# Mutations in a minibinder designed against Schleiferiaceae MutT

The target was the DNA mismatch repair protein MutT from Schleiferiaceae.

Target sequence: MGKRFSIRVYAIIDLDSANHILATREFYKGVEMVKFPGGGMQWGEGIFDALHRELSEELGLELYDAEQFYVYEKPIISVFDPEISVIPIYYRVYPKQSFEIRNNEILQLLPLSVSESSINLLTFENDRQAMLYYLKNFSKK

Starting binder sequence: LREEIEYYLEKFKDENDKEIIEEIIRRLREIVKELKELMEEDPENYDEYDMDKQYAKVVIRSIKMQADRRGVFLDFLGDDQ

In silico complex, binder last:
């Protein structure tokens, strides 16, 4: 019991079709949300190892490389557990294989266009800011 | 106010009546407004109010998405950012 930190690792997965990236529509504790796939780093895990495990578990996606590109720096408290302070870290991922839903909390894979019009589809501010950084630094007009 | 937010989330769970869902959202928006006022009036508890406010906003957004999937078309929904 008590206040603690959770390192959460997320991927912006570049889909090699029509300039899209992958989000997920998820359902958890009665709340439906749109977010980037990923999850919490476990004790003793490296950051990349955590990302690999989460994407393998959620999507069956095996990672050979990924590029860390963004850390959300403002304070956030988990909306689901007020004793958890969340530190989100974001990677760029280019899949080399197909993948599929493997997690009961994911309702739908949701491709988003790489454009400002997609930002408001994301439920959480940290995802929206990561998407904005992605657009400014990696996207083509 | 977190318990009140969870009450409305549960009230929504099996609800398909447009007017009832719109009232749930209206009540949640009133909670958000109350929390914004409390954050100014009682800064010693700012962080607790802010956490409840963020939760309420996420719940409102979720209800809109779930209502849409149920085929319930809500008339007055603005952006609740």
């Amino acid at each position: 019991m008590g206040k603690r930190f959770s390192i959460r690792v997320y991927a912006i997965i570049d889909l090699d079709s029509a300039n899209h990236i992958l989000a997920t529509r998820e359902f958890y504790k009665g709340v439906e949300m749109v977010k980037f796939p990923g999850g919490g780093m476990q004790w003793g895990e490296g950051i990349f190892d955590a990302l690999h495990r989460e994407l393998s578990e959620e999507l069956g996606l095996e990672l050979y490389d990924a590029e860390q590109f963004y850390v959300y720096e403002k304070p956030i408290i988990s909306v689901f557990d007020p004793e958890i302070s969340v530190i989100p870290i974001y990677y760029r991922v280019y899949p080399k294989q197909s993948f599929e839903i493997r997690n009961n909390e994911i309702l739908q894979l949701l491709p988003l266009s790489v454009s400002e019009s997609s930002i408001n589809l994301l439920t959480f501010e940290n995802d929206r800011q990561a998407m904005l950084y992605y657009l400014k630094n990696f996207s083509k007009k | 106010l977190r318990e009140e937010i969870e009450y409305y989330l549960e009230k929504f769970k099996d609800e398909n009546d447009k007017e009832i869902i719109e009232e749930i959202i209206r009540r949640l928006r009133e909670i958000v407004k109350e929390l914004k006022e409390l954050m100014e009036e009682d800064p010693e508890n700012y962080d607790e109010y802010d956490m409840d406010k963020q939760y309420a906003k996420v719940v409102i957004r979720s209800i809109k998405m779930q209502a849409d999937r149920r085929g319930v078309f809500l008339d007055f929904l603005g952006d609740d950012q």

All structures and effects described here come from computational prediction and may not reflect real binding.

## M51V and V72I

M51, in the binder's third helix, lay against target loop residues I77 and P82, while binder loop residue V72 had no stable contact. The M51V/V72I mutant was predicted to be the stronger binder and became the parent sequence. V51 kept I77 but no longer reached P82, and I72 stayed off the interface. A compact hydrophobic residue may suit position 51, although neither mutation was tested alone.

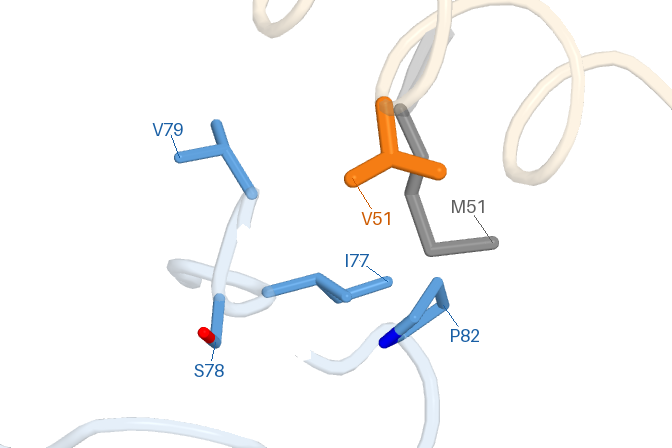
M51V beside target I77, S78, V79 and P82, with the old side chain gray, the new one orange and target residues blue. The close-ups each come from a single predicted structure, whose polar contacts are dashed; a bond that most other predictions lack is treated as absent in the text.

## R2L, Q54L and Q66V

R2, in helix 1, hydrogen-bonded to the target's V79 backbone and touched P82. In helix 3, Q54 grazed target V79, and Q66 contacted target F27 and E32 while hydrogen-bonding to the G30 backbone. The predicted verdict was much worse binding, and the parent was kept. The mutant could not be placed reliably, perhaps because leucine and valine side chains cannot form those hydrogen bonds.

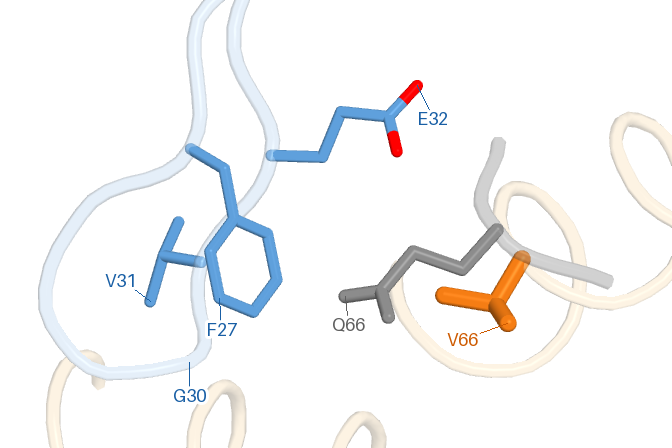
Q66V overlaid on the parent's pose, near target F27, G30, V31 and E32.

## R2L and S62Y

This mutant replaced R2 together with S62, a helix 3 residue that nestled against target strand residues V31 and E32 and hydrogen-bonded to the E32 backbone. Carrying both mutations, the binder was predicted to be far weaker than the parent. No dependable complex emerged. Tyrosine may be too bulky so close to the strand, but R2L could also have contributed.

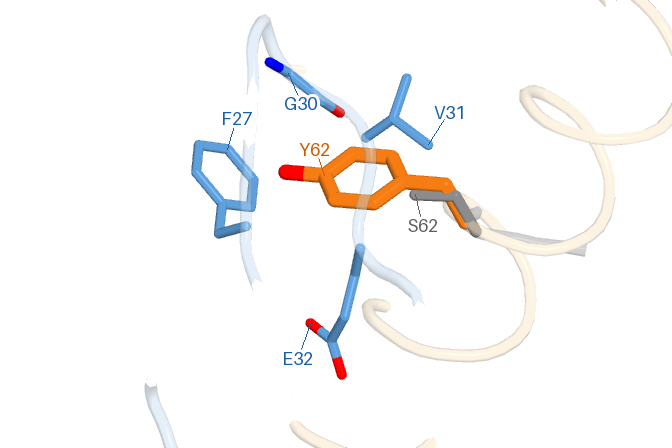
S62Y superposed on the parent's pose, beside target F27, G30, V31 and E32.

## R2E and L9A

Both sites lay in helix 1, where R2 engaged target V79 and P82, and L9 rested on target G30. When evaluated, the pair hurt predicted binding. E2 made no lasting contact, whereas A9 still touched G30. Binder E10 gained target F27, but binder Q66 lost its bond to G30. The missing backbone hydrogen bonds plausibly explained the decline.

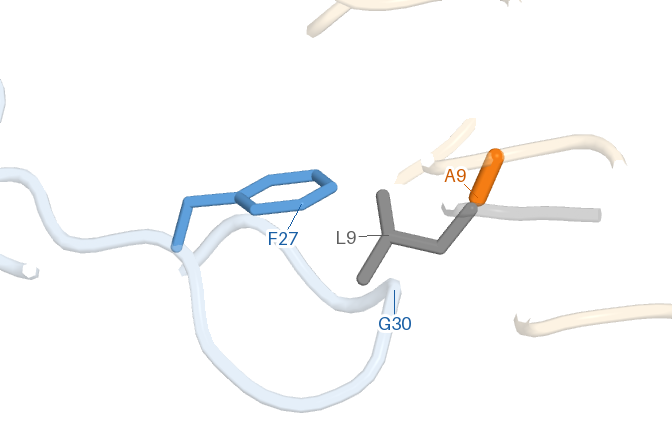
L9A near target F27 and G30, with the parent binder laid onto the new pose.

## Q54H and S62T

Q54 only brushed target V79, whereas S62 sat snugly against target V31 and E32. Applied to the parent, these mutations yielded a much looser predicted binder. Its position on the target was uncertain. Threonine retains a hydroxyl but adds a methyl group, which might crowd the strand, though H54 could not be excluded as a cause.

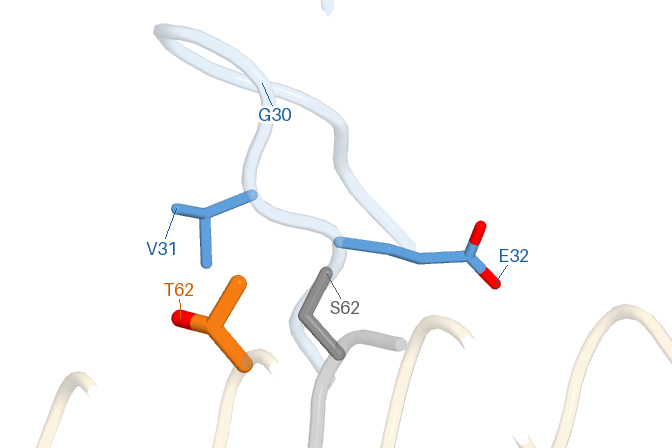
S62T placed on the parent's pose, next to target G30, V31 and E32.

## L9Q, V51A and Y55R

L9, V51 and Y55 made nonpolar contacts with target G30, I77 and V79, respectively. In the model, the mutant performed worse than the parent. Q9 only skimmed target V31, A51 retained I77, and R55 touched V79 and hydrogen-bonded to its backbone, a bond that binder R2 lost. Binder V58 gained target F124, and binder R61 traded its backbone bond to target L121 for one to L122. Reduced hydrophobic burial may have outweighed the gains.

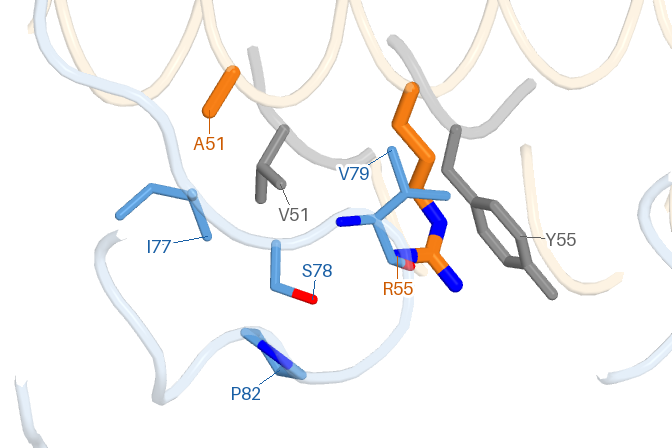
V51A and Y55R beside target I77, S78, V79 and P82.

## Q54F and V59W

Q54 and V59, both in helix 3, lay at the fringes of target V79 and V31, respectively. The mutant built with both mutations was the weaker predicted binder. F54 met target I76, F124 and E125, and W59 met G30 and V31, but the binder shifted. Binder D47 and V51 gained target P75, and V58 gained V79, while the R2–V79, L9–G30 and R61–L121 binder–target contacts disappeared. The large rings probably displaced the binder from its earlier anchors.

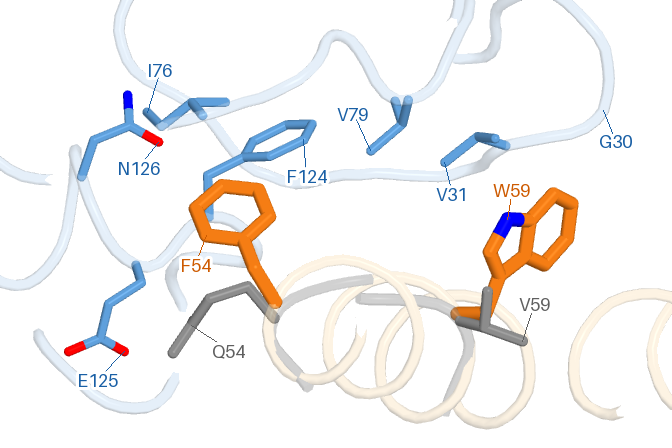
Q54F and V59W near target G30, V31, I76, V79, F124, E125 and N126, with the parent binder laid onto the new pose.

## R2N, Y55F and S62T

R2 and Y55 both contacted target V79, and S62 was bonded to the target's E32 backbone. The computed call was much worse, and no reliable binding mode was found. Asparagine may be too short to replace R2, and Y55F removed a hydroxyl, but S62T recurred as a suspect.

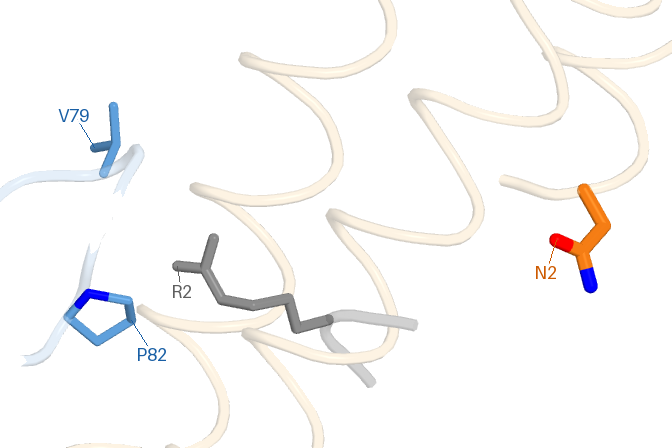
R2N overlaid on the parent's pose, near target V79 and P82.

## L9A and Q66N

L9 and Q66 both met target G30, Q66 through a backbone hydrogen bond, and Q66 also touched target F27 and E32. With these mutations, the binder was expected to be weaker than the parent. A9 lost steady contact, and N66 hydrogen-bonded to E32 instead of G30. Binder V51 and R69 gained contacts with target P82 and R25, respectively. The shorter side chains apparently could not hold the target's G30 loop as well.

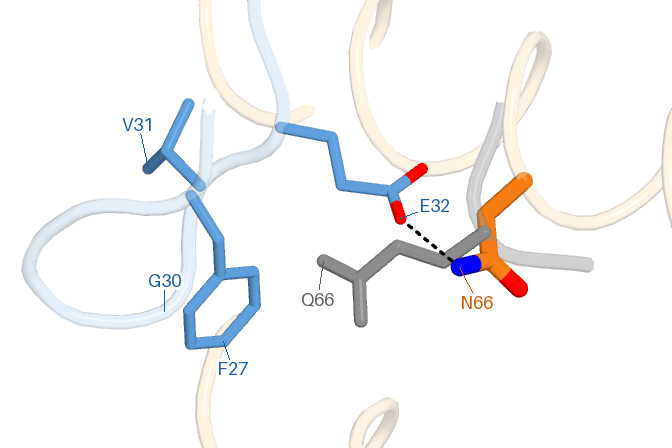
Q66N beside target F27, G30, V31 and E32.

## D47S, R69E and F76D

R69, in helix 3, formed a salt bridge with target E32 but lay near the positively charged target R25. Neither D47 in that helix nor loop residue F76 had a persistent contact. Together, the mutations helped predicted binding, and this mutant became the parent sequence. E69 formed a salt bridge with R25 while sitting near the like-charged E32. S47 grazed target I77, D76 stayed off the interface, and binder L9 gained target V31. R25 may be the better ionic partner, but the charge reversal was not isolated.

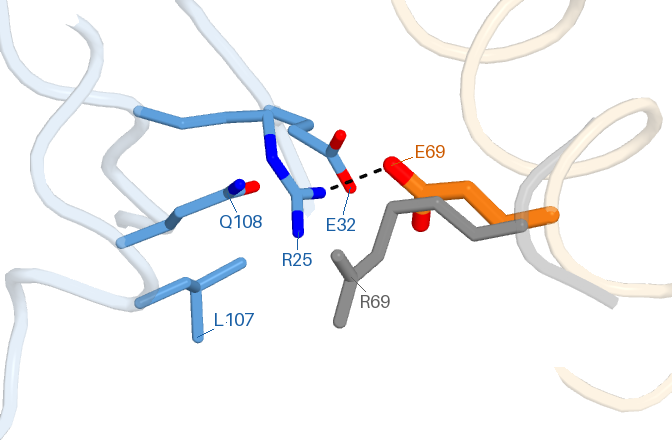
R69E near target R25, E32, L107 and Q108.

## S62T, Q66E and E69F

S62 and Q66 hydrogen-bonded to the target backbone at E32 and G30, and E69 paired with target R25. These mutations yielded a far looser binder in the prediction, with no trustworthy placement. Besides including T62, the mutant lacked the salt bridge's acid and put a negative charge at position 66, near target E32. Any of these could have been costly.

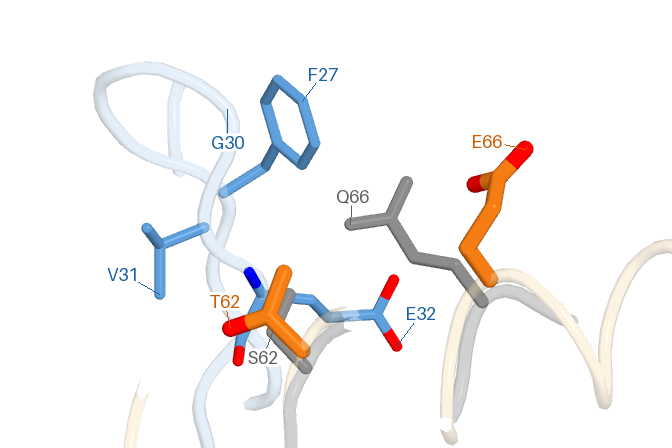
Q66E and S62T superposed on the parent's pose, near target F27, G30, V31 and E32.

## R2E and S62T

R2 and S62 bonded to the target backbone at V79 and E32, respectively. This mutant was predicted to perform far below the parent, and its docking was unresolved. R2E had earlier allowed a defined complex when paired with L9A, which pointed toward S62T as the more disruptive mutation.

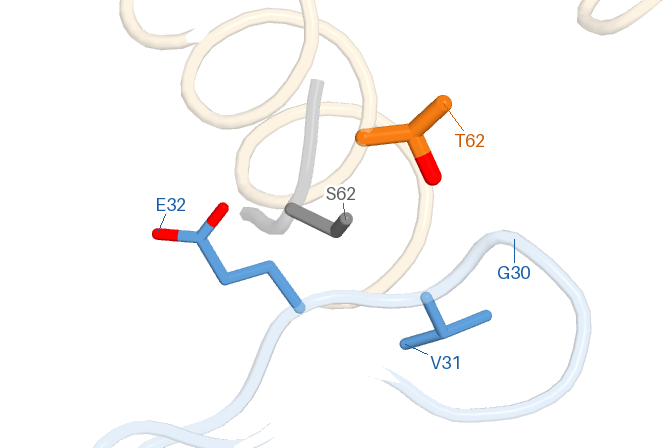
S62T laid onto the parent's pose, beside target G30, V31 and E32.

## L1M and M39A

Neither L1, at the binder's N terminus, nor M39, in helix 2, touched the target consistently. The resulting mutant was the stronger predicted binder and became the parent sequence. Both new residues also stayed off the interface. Binder V58 and M65 gained contacts with target F124 and M33, respectively, while binder R61 lost its bond to target L121. The contacts offered no direct explanation for the improvement.

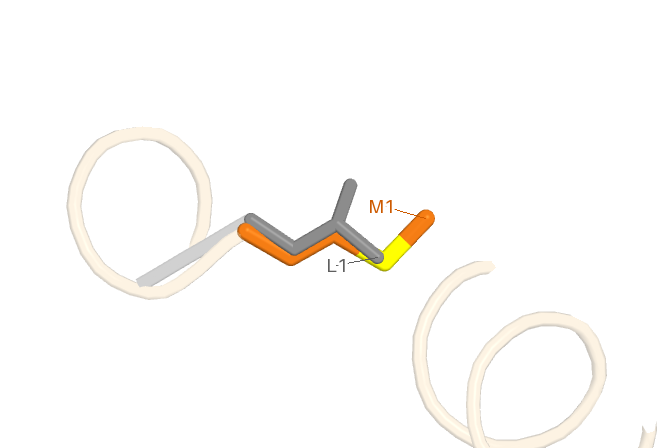
L1M, with no target residue close enough to be drawn.

## R61N and E69P

R61, in helix 3, hydrogen-bonded to the target's N120 backbone and leaned on T123, despite the nearby positive charge of R128. E69 paired with target R25. The prediction was much worse binding, without a credible complex. Asparagine may lack the reach of arginine, while proline removes the charge and could distort the helix.

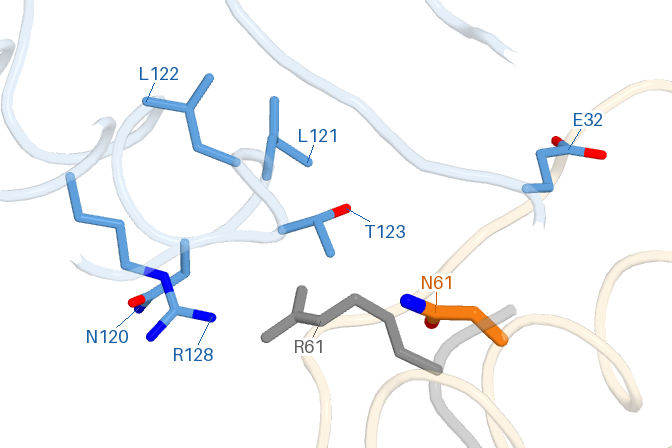
R61N overlaid on the parent's pose, near target E32, N120, L121, L122, T123 and R128.

## Q54R, R61E and Q66S

Q54 lightly touched target V79, while R61 and Q66 bonded to the target backbone at N120 and G30. Carrying all three mutations, the binder was probably far weaker than the parent according to the model, which could not position it reliably. Glutamate might have complemented target R128, but it cannot donate a side-chain hydrogen bond, and serine was probably too short to reach G30.

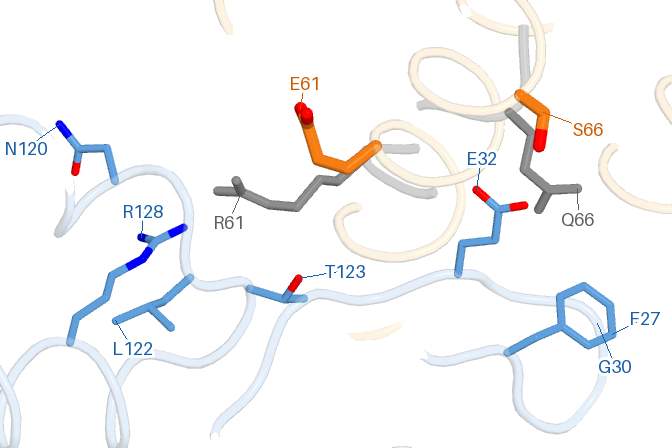
R61E and Q66S near target F27, G30, E32, N120, L122, T123 and R128.

## S47D and V51S

S47 skirted target I77, and V51 rested against it. These mutations hurt computed binding. D47 had no stable contact, while S51 still touched I77. More polar side chains probably suited this hydrophobic spot less well.

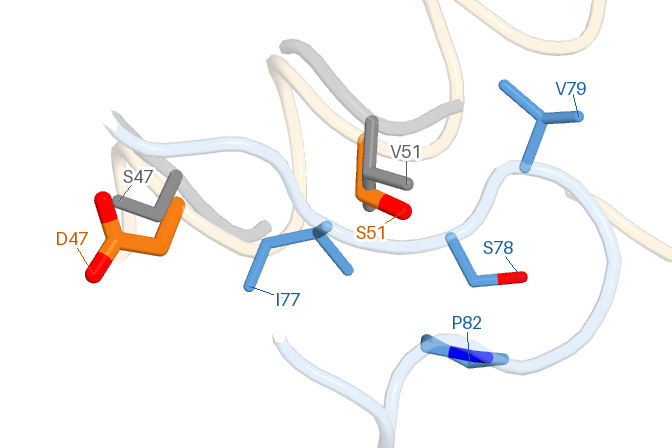
V51S and S47D beside target I77, S78, V79 and P82.

## S62K and E69V

S62 adjoined target V31 and E32, and E69 formed the salt bridge with target R25. The mutations yielded a much looser modelled binder with no well-defined orientation. Lysine could in principle pair with E32, but probably did not fit the serine site, and valine could not maintain the salt bridge.

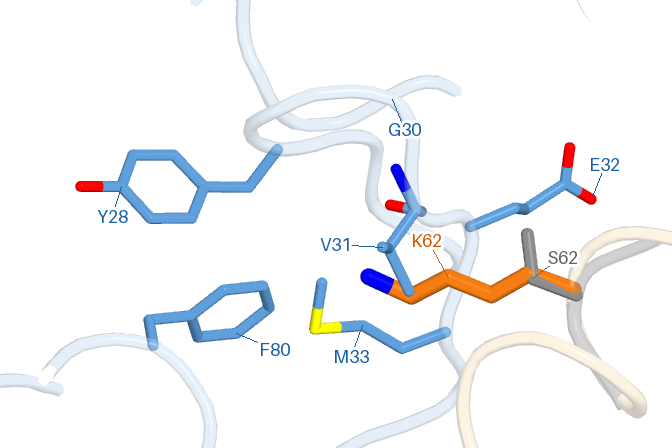
S62K placed on the parent's pose, near target Y28, G30, V31, E32, M33 and F80.

## S62T and Q66Y

S62 and Q66, one helical turn apart, hydrogen-bonded to the target backbone at E32 and G30. Against the target, this mutant was predicted to perform much worse than the parent. Like every mutant at position 62, it could not be docked with confidence. Added bulk at either site may have pushed the helix away.

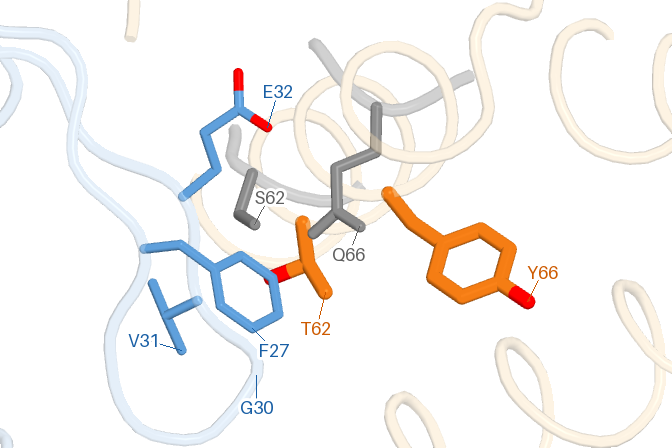
S62T and Q66Y overlaid on the parent's pose, beside target F27, G30, V31 and E32.

## V51L and Y55R

V51 and Y55 lay against target I77 and V79, respectively. The double mutant was predicted to be by far the weaker binder. L51 reached both I77 and P82, and R55 still touched V79, but binder L9 lost target G30 and binder R61 lost target T123. The mutations may have disturbed the binder's seating, and a charged arginine may be a poor partner for V79.

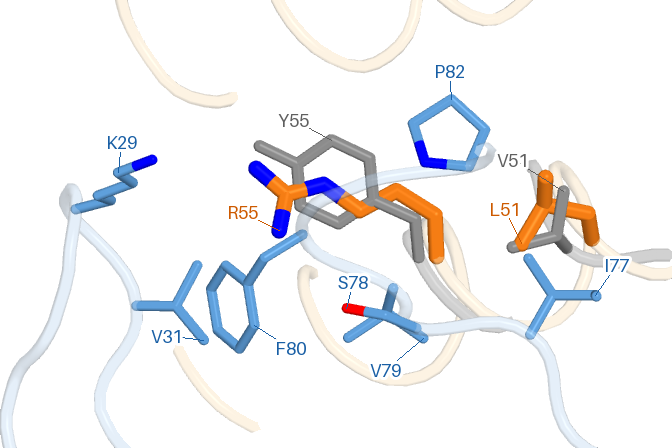
Y55R and V51L near target K29, V31, I77, S78, V79, F80 and P82.

## The final design and the target's preferences

The best design was the L1M/M39A mutant, which also carried D47S, M51V, R69E, V72I and F76D. Its interface was modelled with confidence, and its predicted binding was far better than that of the starting design.

Final sequence: MREEIEYYLEKFKDENDKEIIEEIIRRLREIVKELKELAEEDPENYSEYDVDKQYAKVVIRSIKMQADERGIFLDDLGDDQ

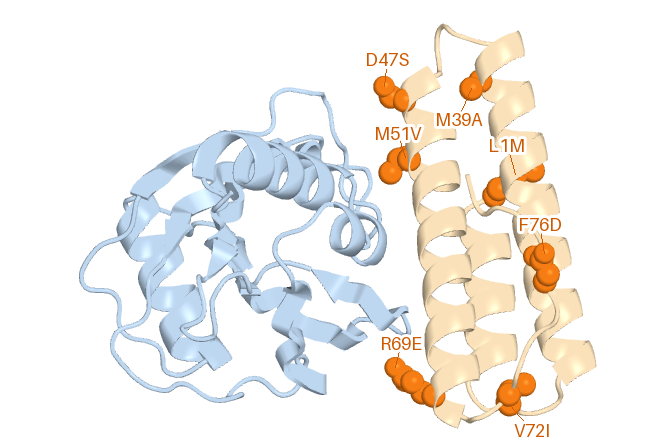
The final complex, with the target pale blue, the binder pale orange and side chains that differ from the start shown as orange spheres.

The predictions favored a binder that combined hydrogen bonds to the target backbone with modestly sized hydrophobic contacts, although mutations were always tested in groups. Binder position 62 appeared to need a small serine against target V31 and E32, since every mutant with threonine, tyrosine or lysine there lost a reliable binding mode. Long hydrogen-bond donors were favored at binder R2, R61 and Q66, which reached the target backbone at V79, N120 and G30, respectively.

The favored nonpolar contacts were binder L9 with target G30 and V31, V51 with I77, and Y55 with V79. Binder V58 against target T123 and F124, and M65 against E32 and M33, completed the interface but were never varied. Glutamate at binder position 69 provided a partner for target R25.

The predictions argued against enlarging position 62, replacing the long donors, shrinking L9, putting serine at 51 or arginine at 55, and introducing large rings at 54 and 59 together, even when these added contacts.